User: The target is a nucleotide pyrophosphohydrolase from Roseburia.

Target sequence: MQGKWVNLYNILKNIEEDFLDYQNRKNLLPIREQLNNIQEFAVWFLQKNPLGMDKEAFIQTKKEIIAILQDIVSAIEENDYVLMHDAITYGVMEYLKACNPELVEAE

Starting minibinder: MLTEEEVREIAEKLVEINYDTLLELAQKADEQEFLVVLMEILLQNEPEFYKKIGYDASKLSAEEIRLVRKEYRKLLKEFYEEYGPEGKKRRNN

Co-folded model of the target and the binder:
Amino acid sequence: MQGKWVNLYNILKNIEEDFLDYQNRKNLLPIREQLNNIQEFAVWFLQKNPLGMDKEAFIQTKKEIIAILQDIVSAIEENDYVLMHDAITYGVMEYLKACNPELVEAE
Amino acid sequence: MLTEEEVREIAEKLVEINYDTLLELAQKADEQEFLVVLMEILLQNEPEFYKKIGYDASKLSAEEIRLVRKEYRKLLKEFYEEYGPEGKKRRNN
């Protein structure tokens, strides 16, 4: 599972680096191709509580993860590439880093 | 352009083809997780799901698809109220 999440993180990182490229910023296809993997990560996180959070902290984290997923759904429905990239960069990728500390050390 | 009745009929067919998944998830998730997960599944599989119910999604306008998605979300909420962990209660509005 963790090797799969490191791979997902690296894929999303490359996509977000392409977002910074003016020519690629509106292309949502690469992220849409990863929706299944993003959903699997979110469901896994909510089922396993891999950070070992207590009940109160986990309830708040669950709300945040659900809000991230809702933003992704909304971004697809409205073709809102800024919202999508914000949800990925500051939402999904942050949780992937939290579950895989080696990603933080690889600055 | 689809009528409101046709939009609801399409959304009901989308619920029908996913019935087993809806039942399984309703027993495992709270309502917010249920809704967002099923909306992601719809968005991942829209062409295939429309094909299964006899529609070519490429022939529907973006507005028509948006209306169906809105109605589908409404039907998912109704489903969860009926079949979720407390769905056997009389929760009528």
């Amino acid at each position: 599972m963790q090797g799969k999440w490191v791979n997902l993180y690296n894929i999303l990182k490359n996509i977000e680096e392409d977002f910074l490229d003016y020519q690629n910023r509106k292309n949502l296809l690469p992220i849409r191709e990863q929706l299944n993997n993003i959903q699997e990560f979110a469901v896994w996180f909510l089922q396993k509580n891999p950070l070992g959070m207590d009940k109160e902290a986990f309830i708040q984290t669950k709300k945040e993860i659900i809000a991230i997923l809702q933003d992704i759904v909304s971004a697809i429905e409205e073709n809102d590439y800024v919202l999508m990239h914000d949800a990925i960069t500051y939402g999904v990728m942050e949780y992937l880093k939290a579950c895989n500390p080696e990603l933080v050390e690889a600055e | 352009m689809l009528t409101e009745e046709e939009v609801r009929e399409i959304a009901e067919k989308l619920v029908e083809i996913n019935y087993d998944t809806l039942l399984e998830l309703a027993q495992k998730a709270d309502e917010q997780e249920f809704l967002v997960v099923l909306m992601e599944i719809l968005l991942q599989n829209e062409p295939e799901f429309y094909k299964k119910i006899g529609y070519d999604a490429s022939k529907l306008s973006a507005e028509e698809i948006r209306l169906v998605r809105k109605e589908y979300r409404k039907l998912l909420k109704e489903f969860y109220e009926e079949y979720g962990p407390e769905g056997k209660k009389r929760r009528n509005n």

Model: All structures and outcomes discussed here are a structural model's predictions, plausible but not confirmed by measurement.

User: What does the swap A29E do to the binder?

Model: Ala29 sits in a binder loop and makes no lasting contact with the target. The swap is predicted to destabilize the complex severely, so the starting design remains the parent, the design on which the next variant is built. The variant has no reliable binding pose, and the contacts do not explain the loss.

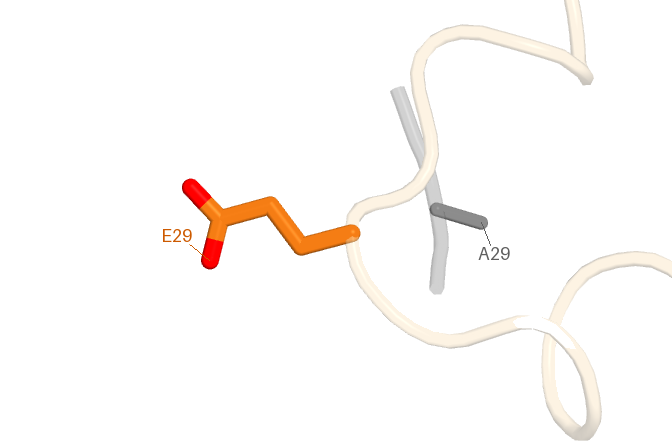
A29E on the parent's pose, with the old side chain gray and the new one orange; target residues, blue in close-ups, are too distant to appear here. Only one of the repeated predictions is pictured each time, with dashes for its possible hydrogen bonds; a bond that most other predictions lack is treated as absent in the text.

User: How about Q32M?

Model: Gln32, on the binder's second helix, rests against target Ile66. With methionine there, predicted affinity decreases sharply, and the swap is dropped. The binder can no longer be placed with confidence. Methionine lacks glutamine's hydrogen-bonding amide, so this position may need a polar tip even beside a hydrophobic residue.

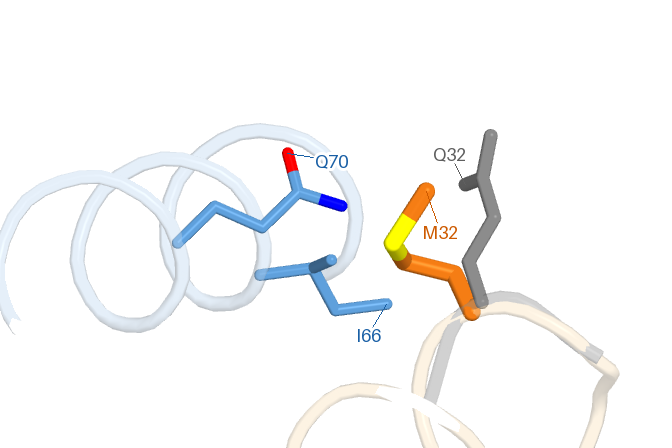
Q32M overlaid on the parent's pose, with target Ile66 and Gln70.

User: What happens with M39Y?

Model: Met39, further along the same helix, lies against target Val73. The tyrosine variant is predicted to bind far worse, so methionine stays. No dependable pose emerges. A rigid aromatic ring perhaps cannot fit where a flexible methionine bends around the valine.

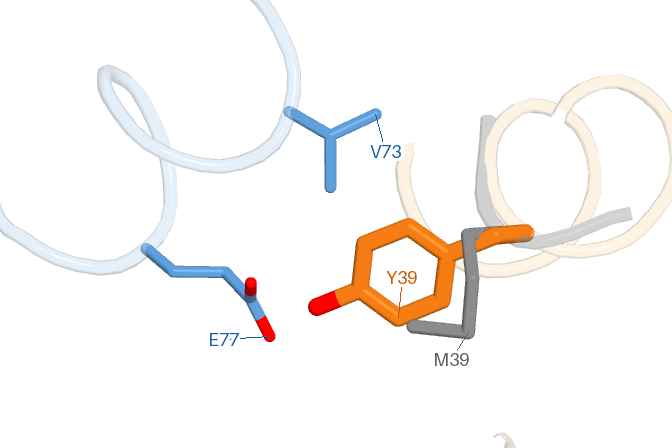
M39Y overlaid on the parent's pose, beside target Val73 and Glu77.

User: And E40L?

Model: Glu40, also on the second helix, leans on target Gln39. This variant outperforms the parent in silico by a wide margin and becomes the new parent. Leu40 keeps the Gln39 contact and adds target Leu69 and Val73. The likely reason is that this patch is largely hydrophobic: burying a carboxylate there means stripping away its water, whereas burying leucine is favorable.

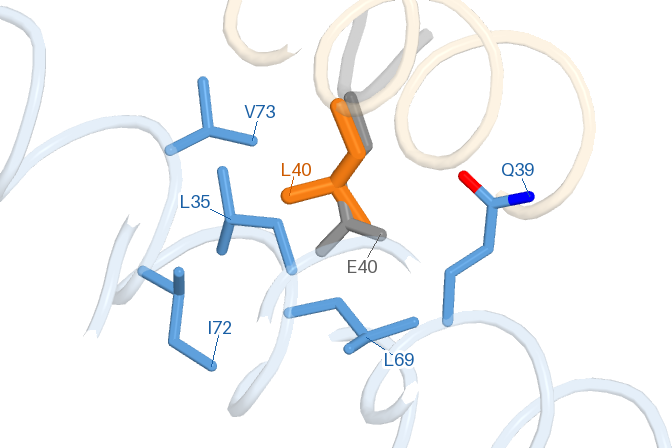
E40L among target Leu35, Gln39, Leu69, Ile72 and Val73.

User: What does A57Y do?

Model: Ala57 is a binder loop residue with no regular partner on the target. Predicted affinity is essentially unchanged, and the parent stays. The tyrosine only grazes target Arg32, probably too lightly to matter.

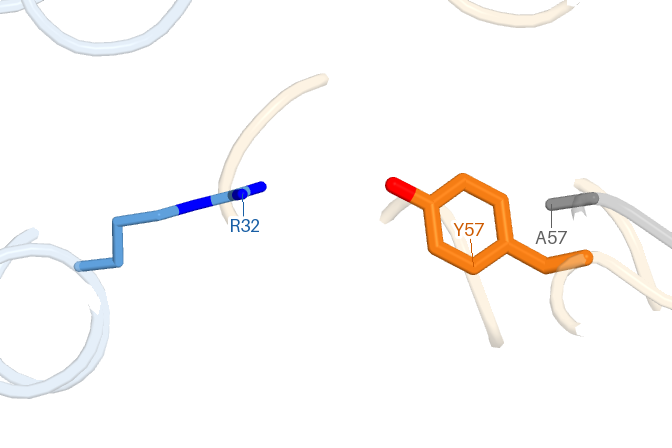
A57Y near target Arg32.

User: What if A29E and A57Y are made together?

Model: Neither loop alanine has a steady hold on the target in the parent. The pair is level with it by the score and is not kept. Neither new side chain settles against the target. Glu29 is tolerated here, perhaps because an interface containing Leu40 is less easily upset.

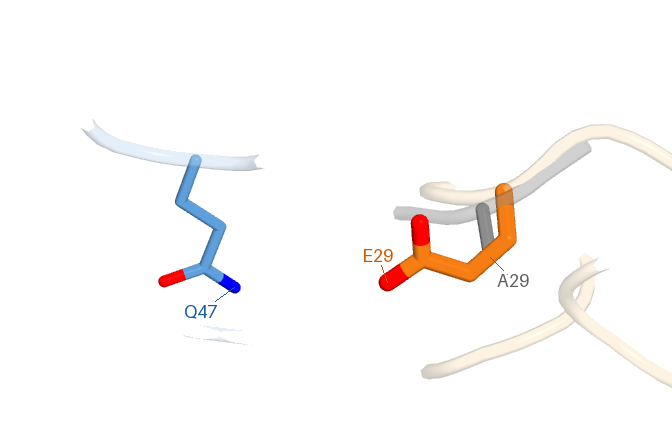
A29E in the double variant, with target Gln47.

User: How does L40F with I65A fare?

Model: Binder Leu40 touches target Gln39, Leu69 and Val73, while Ile65, on the binder's third helix, has no consistent target contact. The variant is predicted to bind worse, and both swaps are discarded.

Phe40 keeps leucine's partners and also reaches target Leu35, Ile38 and Ile72. Elsewhere, binder Glu46 gains a salt bridge to target Arg32, among other additions, but binder Glu33 and Val37 lose their packing against target Leu46 and Gln39, respectively. The ring may shift the helix, or Ala65 may weaken the binder's own fold; the two cannot be separated. More contacts need not mean a better fit.

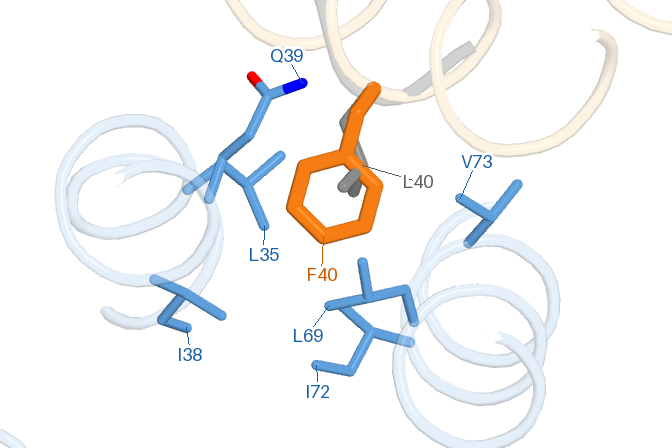
L40F among target Leu35, Ile38, Gln39, Leu69, Ile72 and Val73.

User: What about A29E alone on this parent?

Model: Binder Ala29 still has no lasting target contact. This time the swap neither stabilizes nor destabilizes the predicted complex, and it is left out. Glu29 finds no partner, although target Gln39 gains a hydrogen bond from binder Gln44 and loses its packing with binder Val37. The same swap is very costly in the starting design, which differs only at position 40, so Leu40 appears to provide the tolerance.

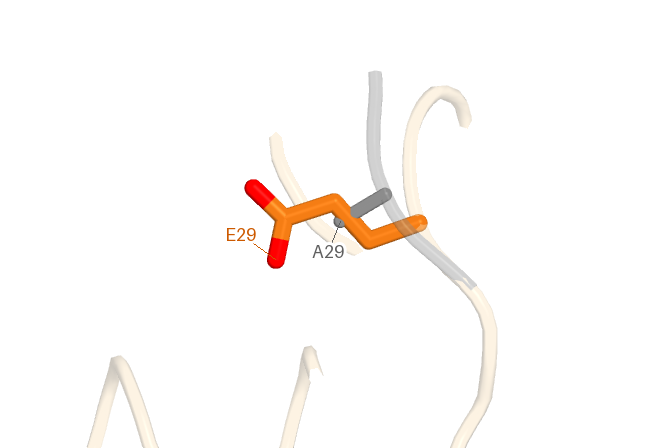
A29E, with no target residue near enough to show.

User: What is the effect of L43D?

Model: Leu43, on the binder's second helix, nestles against target Val73, Ile76 and Glu77, and its backbone hydrogen-bonds to target Arg32. Aspartate is predicted to destabilize the complex greatly, so leucine stays. No convincing pose remains. The swap probably removes hydrophobic packing while putting a negative charge near target Glu77.

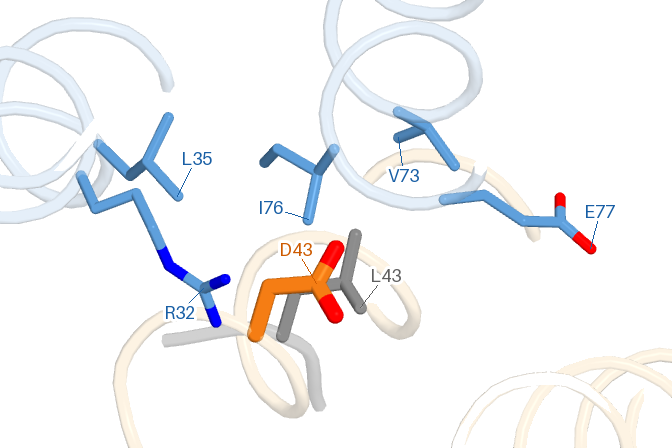
L43D with target Arg32, Leu35, Val73, Ile76 and Glu77.

User: And K51S?

Model: Lys51 lies late in the binder's second helix and does not engage the target. The variant performs about like the parent in silico and is not adopted. Ser51 has no partner either, which probably explains the indifference. Binder Gln44 gains a hydrogen bond to target Gln39 and binder Glu33 slips off target Leu46, with no clear net effect.

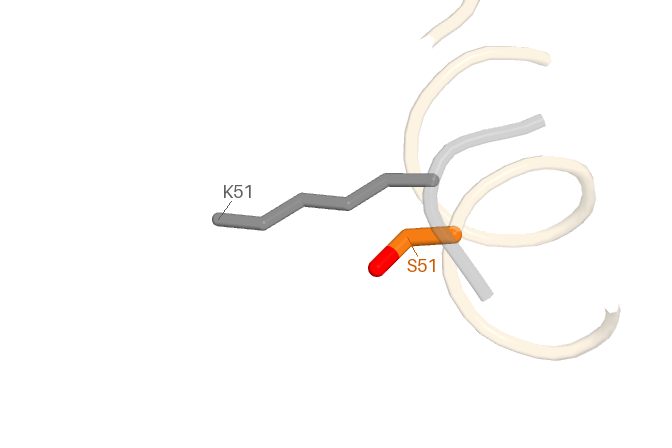
K51S, with no target residue within drawing distance.

User: What comes of Q44E?

Model: Gln44, on the binder's second helix, contacts target Leu35 and Asn36. Predicted affinity increases, and Glu44 joins Leu40 in the parent. The glutamate keeps both contacts, adds target Glu33 and hydrogen-bonds to the backbone of Asn36. Nearby, binder Leu40 now reaches target Leu35 and Ile72, and binder Ile41 meets target Gln39. The gain may come from closer seating of this whole stretch more than from the charge itself.

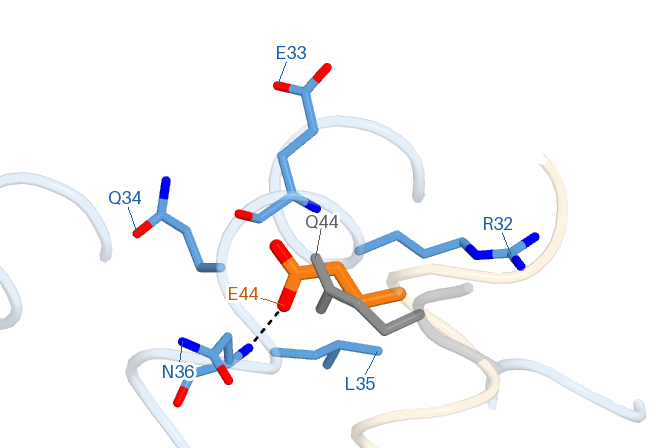
Q44E beside target Arg32, Glu33, Gln34, Leu35 and Asn36.

User: How does L40I compare?

Model: Binder Leu40 now sits among target Leu35, Gln39, Leu69, Ile72 and Val73. Isoleucine is inferior by the score, so the parent stands. Ile40 loses Ile72 while holding the rest. It is the same size as leucine but branches closer to the backbone, which likely limits its reach into the patch.

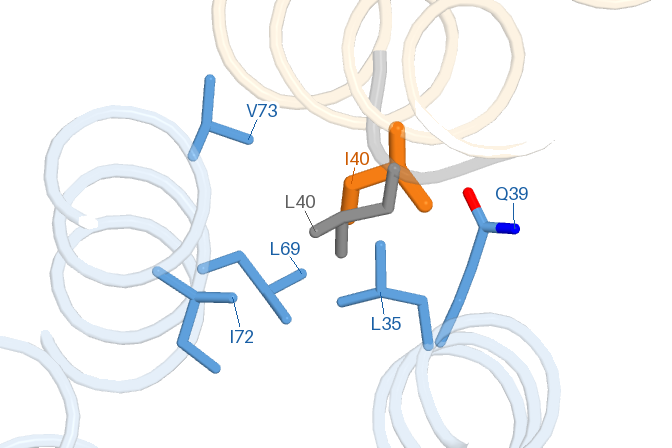
L40I with target Leu35, Gln39, Leu69, Ile72 and Val73.

User: What about E33L together with A57Y?

Model: In the parent, the binder's Glu33, on the second helix, lies against target Leu46 and Ile66, and its Ala57 has no stable contact. The pair is predicted to bind better, and both swaps pass into the new parent.

Leu33 touches the same two hydrophobic residues, which plausibly suit it better than they suit glutamate. Tyr57 now hydrogen-bonds to target Arg32, while binder Val37 loses touch with target Val43. A57Y alone makes little difference on an earlier parent, which hints at a role for Leu33, but neither swap is isolated on this one, so the credit belongs to the pair.

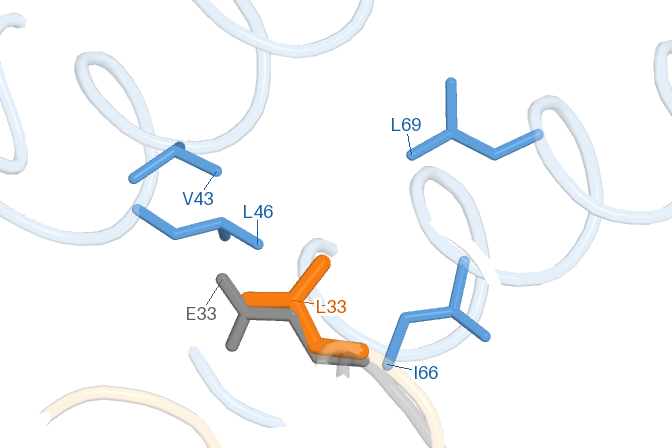
E33L with target Val43, Leu46, Ile66 and Leu69.

User: What does L43K do?

Model: Binder Leu43 covers target Val73 and Ile76, with its backbone bonded to target Arg32. The lysine variant underperforms badly in silico and is set aside. It yields no trustworthy pose. Since charges of both signs fare poorly here, the lost hydrophobic packing is a likelier cause than any particular repulsion.

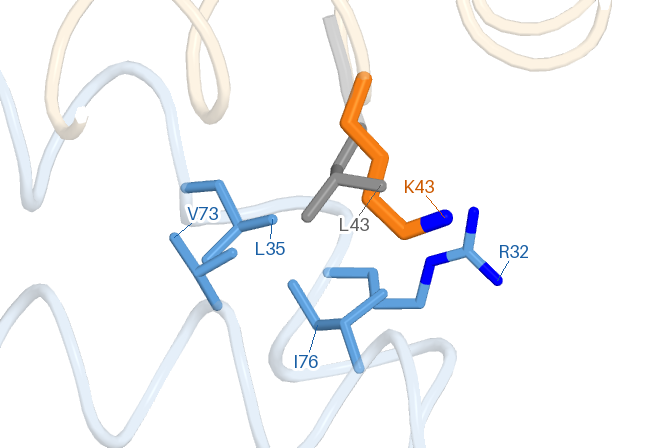
L43K near target Arg32, Leu35, Val73 and Ile76.

User: And V36M combined with L43Q?

Model: Val36, on the binder's second helix, fits against target Leu69 and Gln70, and binder Leu43 again meets target Val73, Ile76 and Arg32. Predicted affinity decreases steeply, and neither swap is kept. The binder has no well-defined position on the target. Polar glutamine may fail to replace leucine's packing, and methionine may crowd valine's space, but the blame cannot be assigned to either alone.

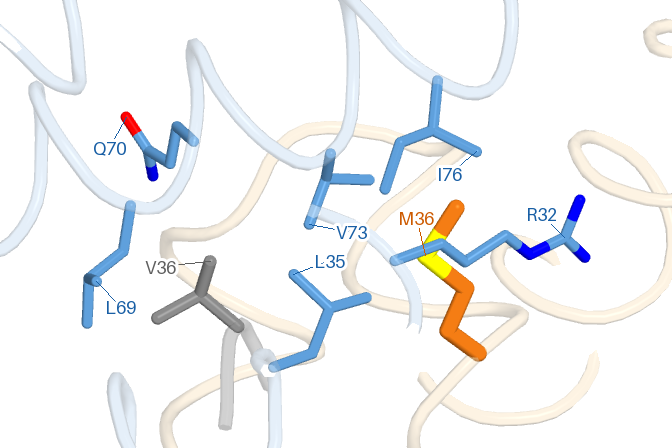
V36M in the double variant, overlaid on the parent's pose, with target Arg32, Leu35, Leu69, Gln70, Val73 and Ile76.

User: How does L40V turn out?

Model: Binder Leu40 spans target Leu35, Gln39, Leu69, Ile72 and Val73. Valine is predicted to destabilize the complex, so leucine is retained. Val40 holds only Leu35 and Gln39. Binder Gln32 also loses a hydrogen bond to target Gln70, and binder Glu44 loosens its grip, though binder Lys28 and Val37 pick up target Gln47 and Val43. Valine is probably too short to bridge the patch.

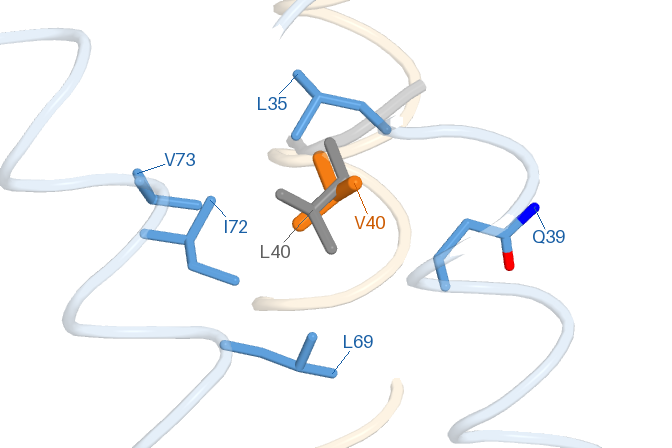
L40V among target Leu35, Gln39, Leu69, Ile72 and Val73.

User: What happens with E44K?

Model: Binder Glu44 lies along target Glu33, Leu35 and Asn36 and hydrogen-bonds to the backbone of the latter two. The variant is predicted to bind about as well as the parent, which keeps Glu44. Lys44 still touches Glu33 and Leu35 but gives up Asn36 and the hydrogen bonds. Negative charge therefore seems inessential. The shared packing may matter more, or attraction to target Glu33 may offset the lost bonds.

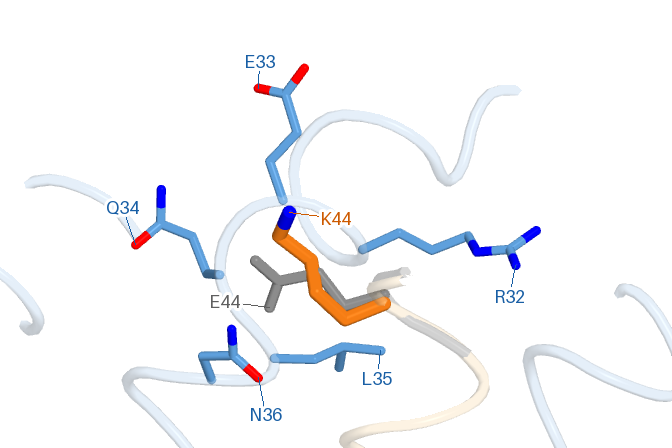
E44K beside target Arg32, Glu33, Gln34, Leu35 and Asn36.

User: And A62I?

Model: Ala62, on the binder's third helix, has no persistent target contact. The variant roughly ties with the parent by the score and is not carried forward. Ile62 does not engage the target either. Binder Lys28 gains contact with target Gln47, and binder Arg66 hydrogen-bonds to the backbone of target Glu77, but these additions apparently count for little.

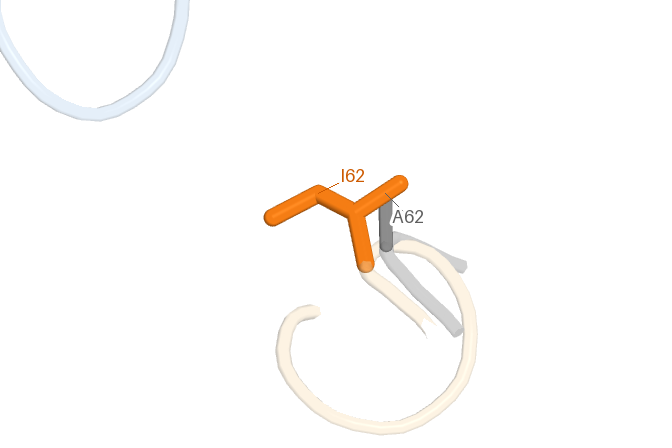
A62I, with no target residue close enough to appear.

User: Which design is best overall?

Model: It is the one carrying E33L, E40L, Q44E and A57Y. It is predicted to bind far better than the starting design, and its interface is modelled with confidence.

Final sequence: MLTEEEVREIAEKLVEINYDTLLELAQKADEQLFLVVLMLILLENEPEFYKKIGYDYSKLSAEEIRLVRKEYRKLLKEFYEEYGPEGKKRRNN

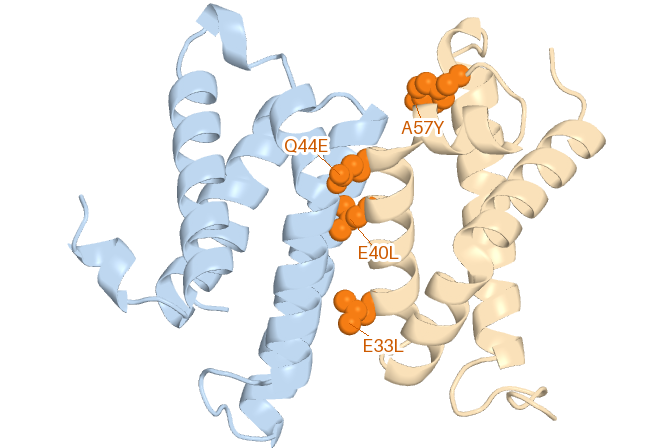
The whole final complex, with the target pale blue, the binder pale orange and the side chains that differ from the start as orange spheres.

User: What does this target want from a binder?

Model: The predictions favor a helix that lays a hydrophobic face across target Leu35, Leu46, Ile66, Leu69, Ile72, Val73 and Ile76. Binder positions 40 and 43 give the clearest evidence, and both favor leucine. At 40 it outperforms glutamate, isoleucine and valine in silico, and at 43 it covers target Val73 and Ile76. Binder Met39, Val36 and Leu33 extend that face, although the latter two are varied only in paired swaps.

Around the rim, the favored design is polar. Binder Asp30, Glu46 and Arg73 form salt bridges with target Lys62, Arg32 and Glu77, respectively, while binder Gln32 and Tyr57 hydrogen-bond to target Gln70 and Arg32. Binder position 44 suits a long side chain that lies against target Glu33 and Leu35, with glutamate and lysine about equal.

The predictions argue against charge at binder position 43, acidic or beta-branched residues at 40, tyrosine at 39 and methionine at 32. Phenylalanine at 40 and glutamine at 43 are also suspect, though each appears only alongside another swap. Changes at binder positions without target contacts, such as 29, 51 and 62, bring no predicted gain, and one that is harmless once the hydrophobic center is filled can be costly without it.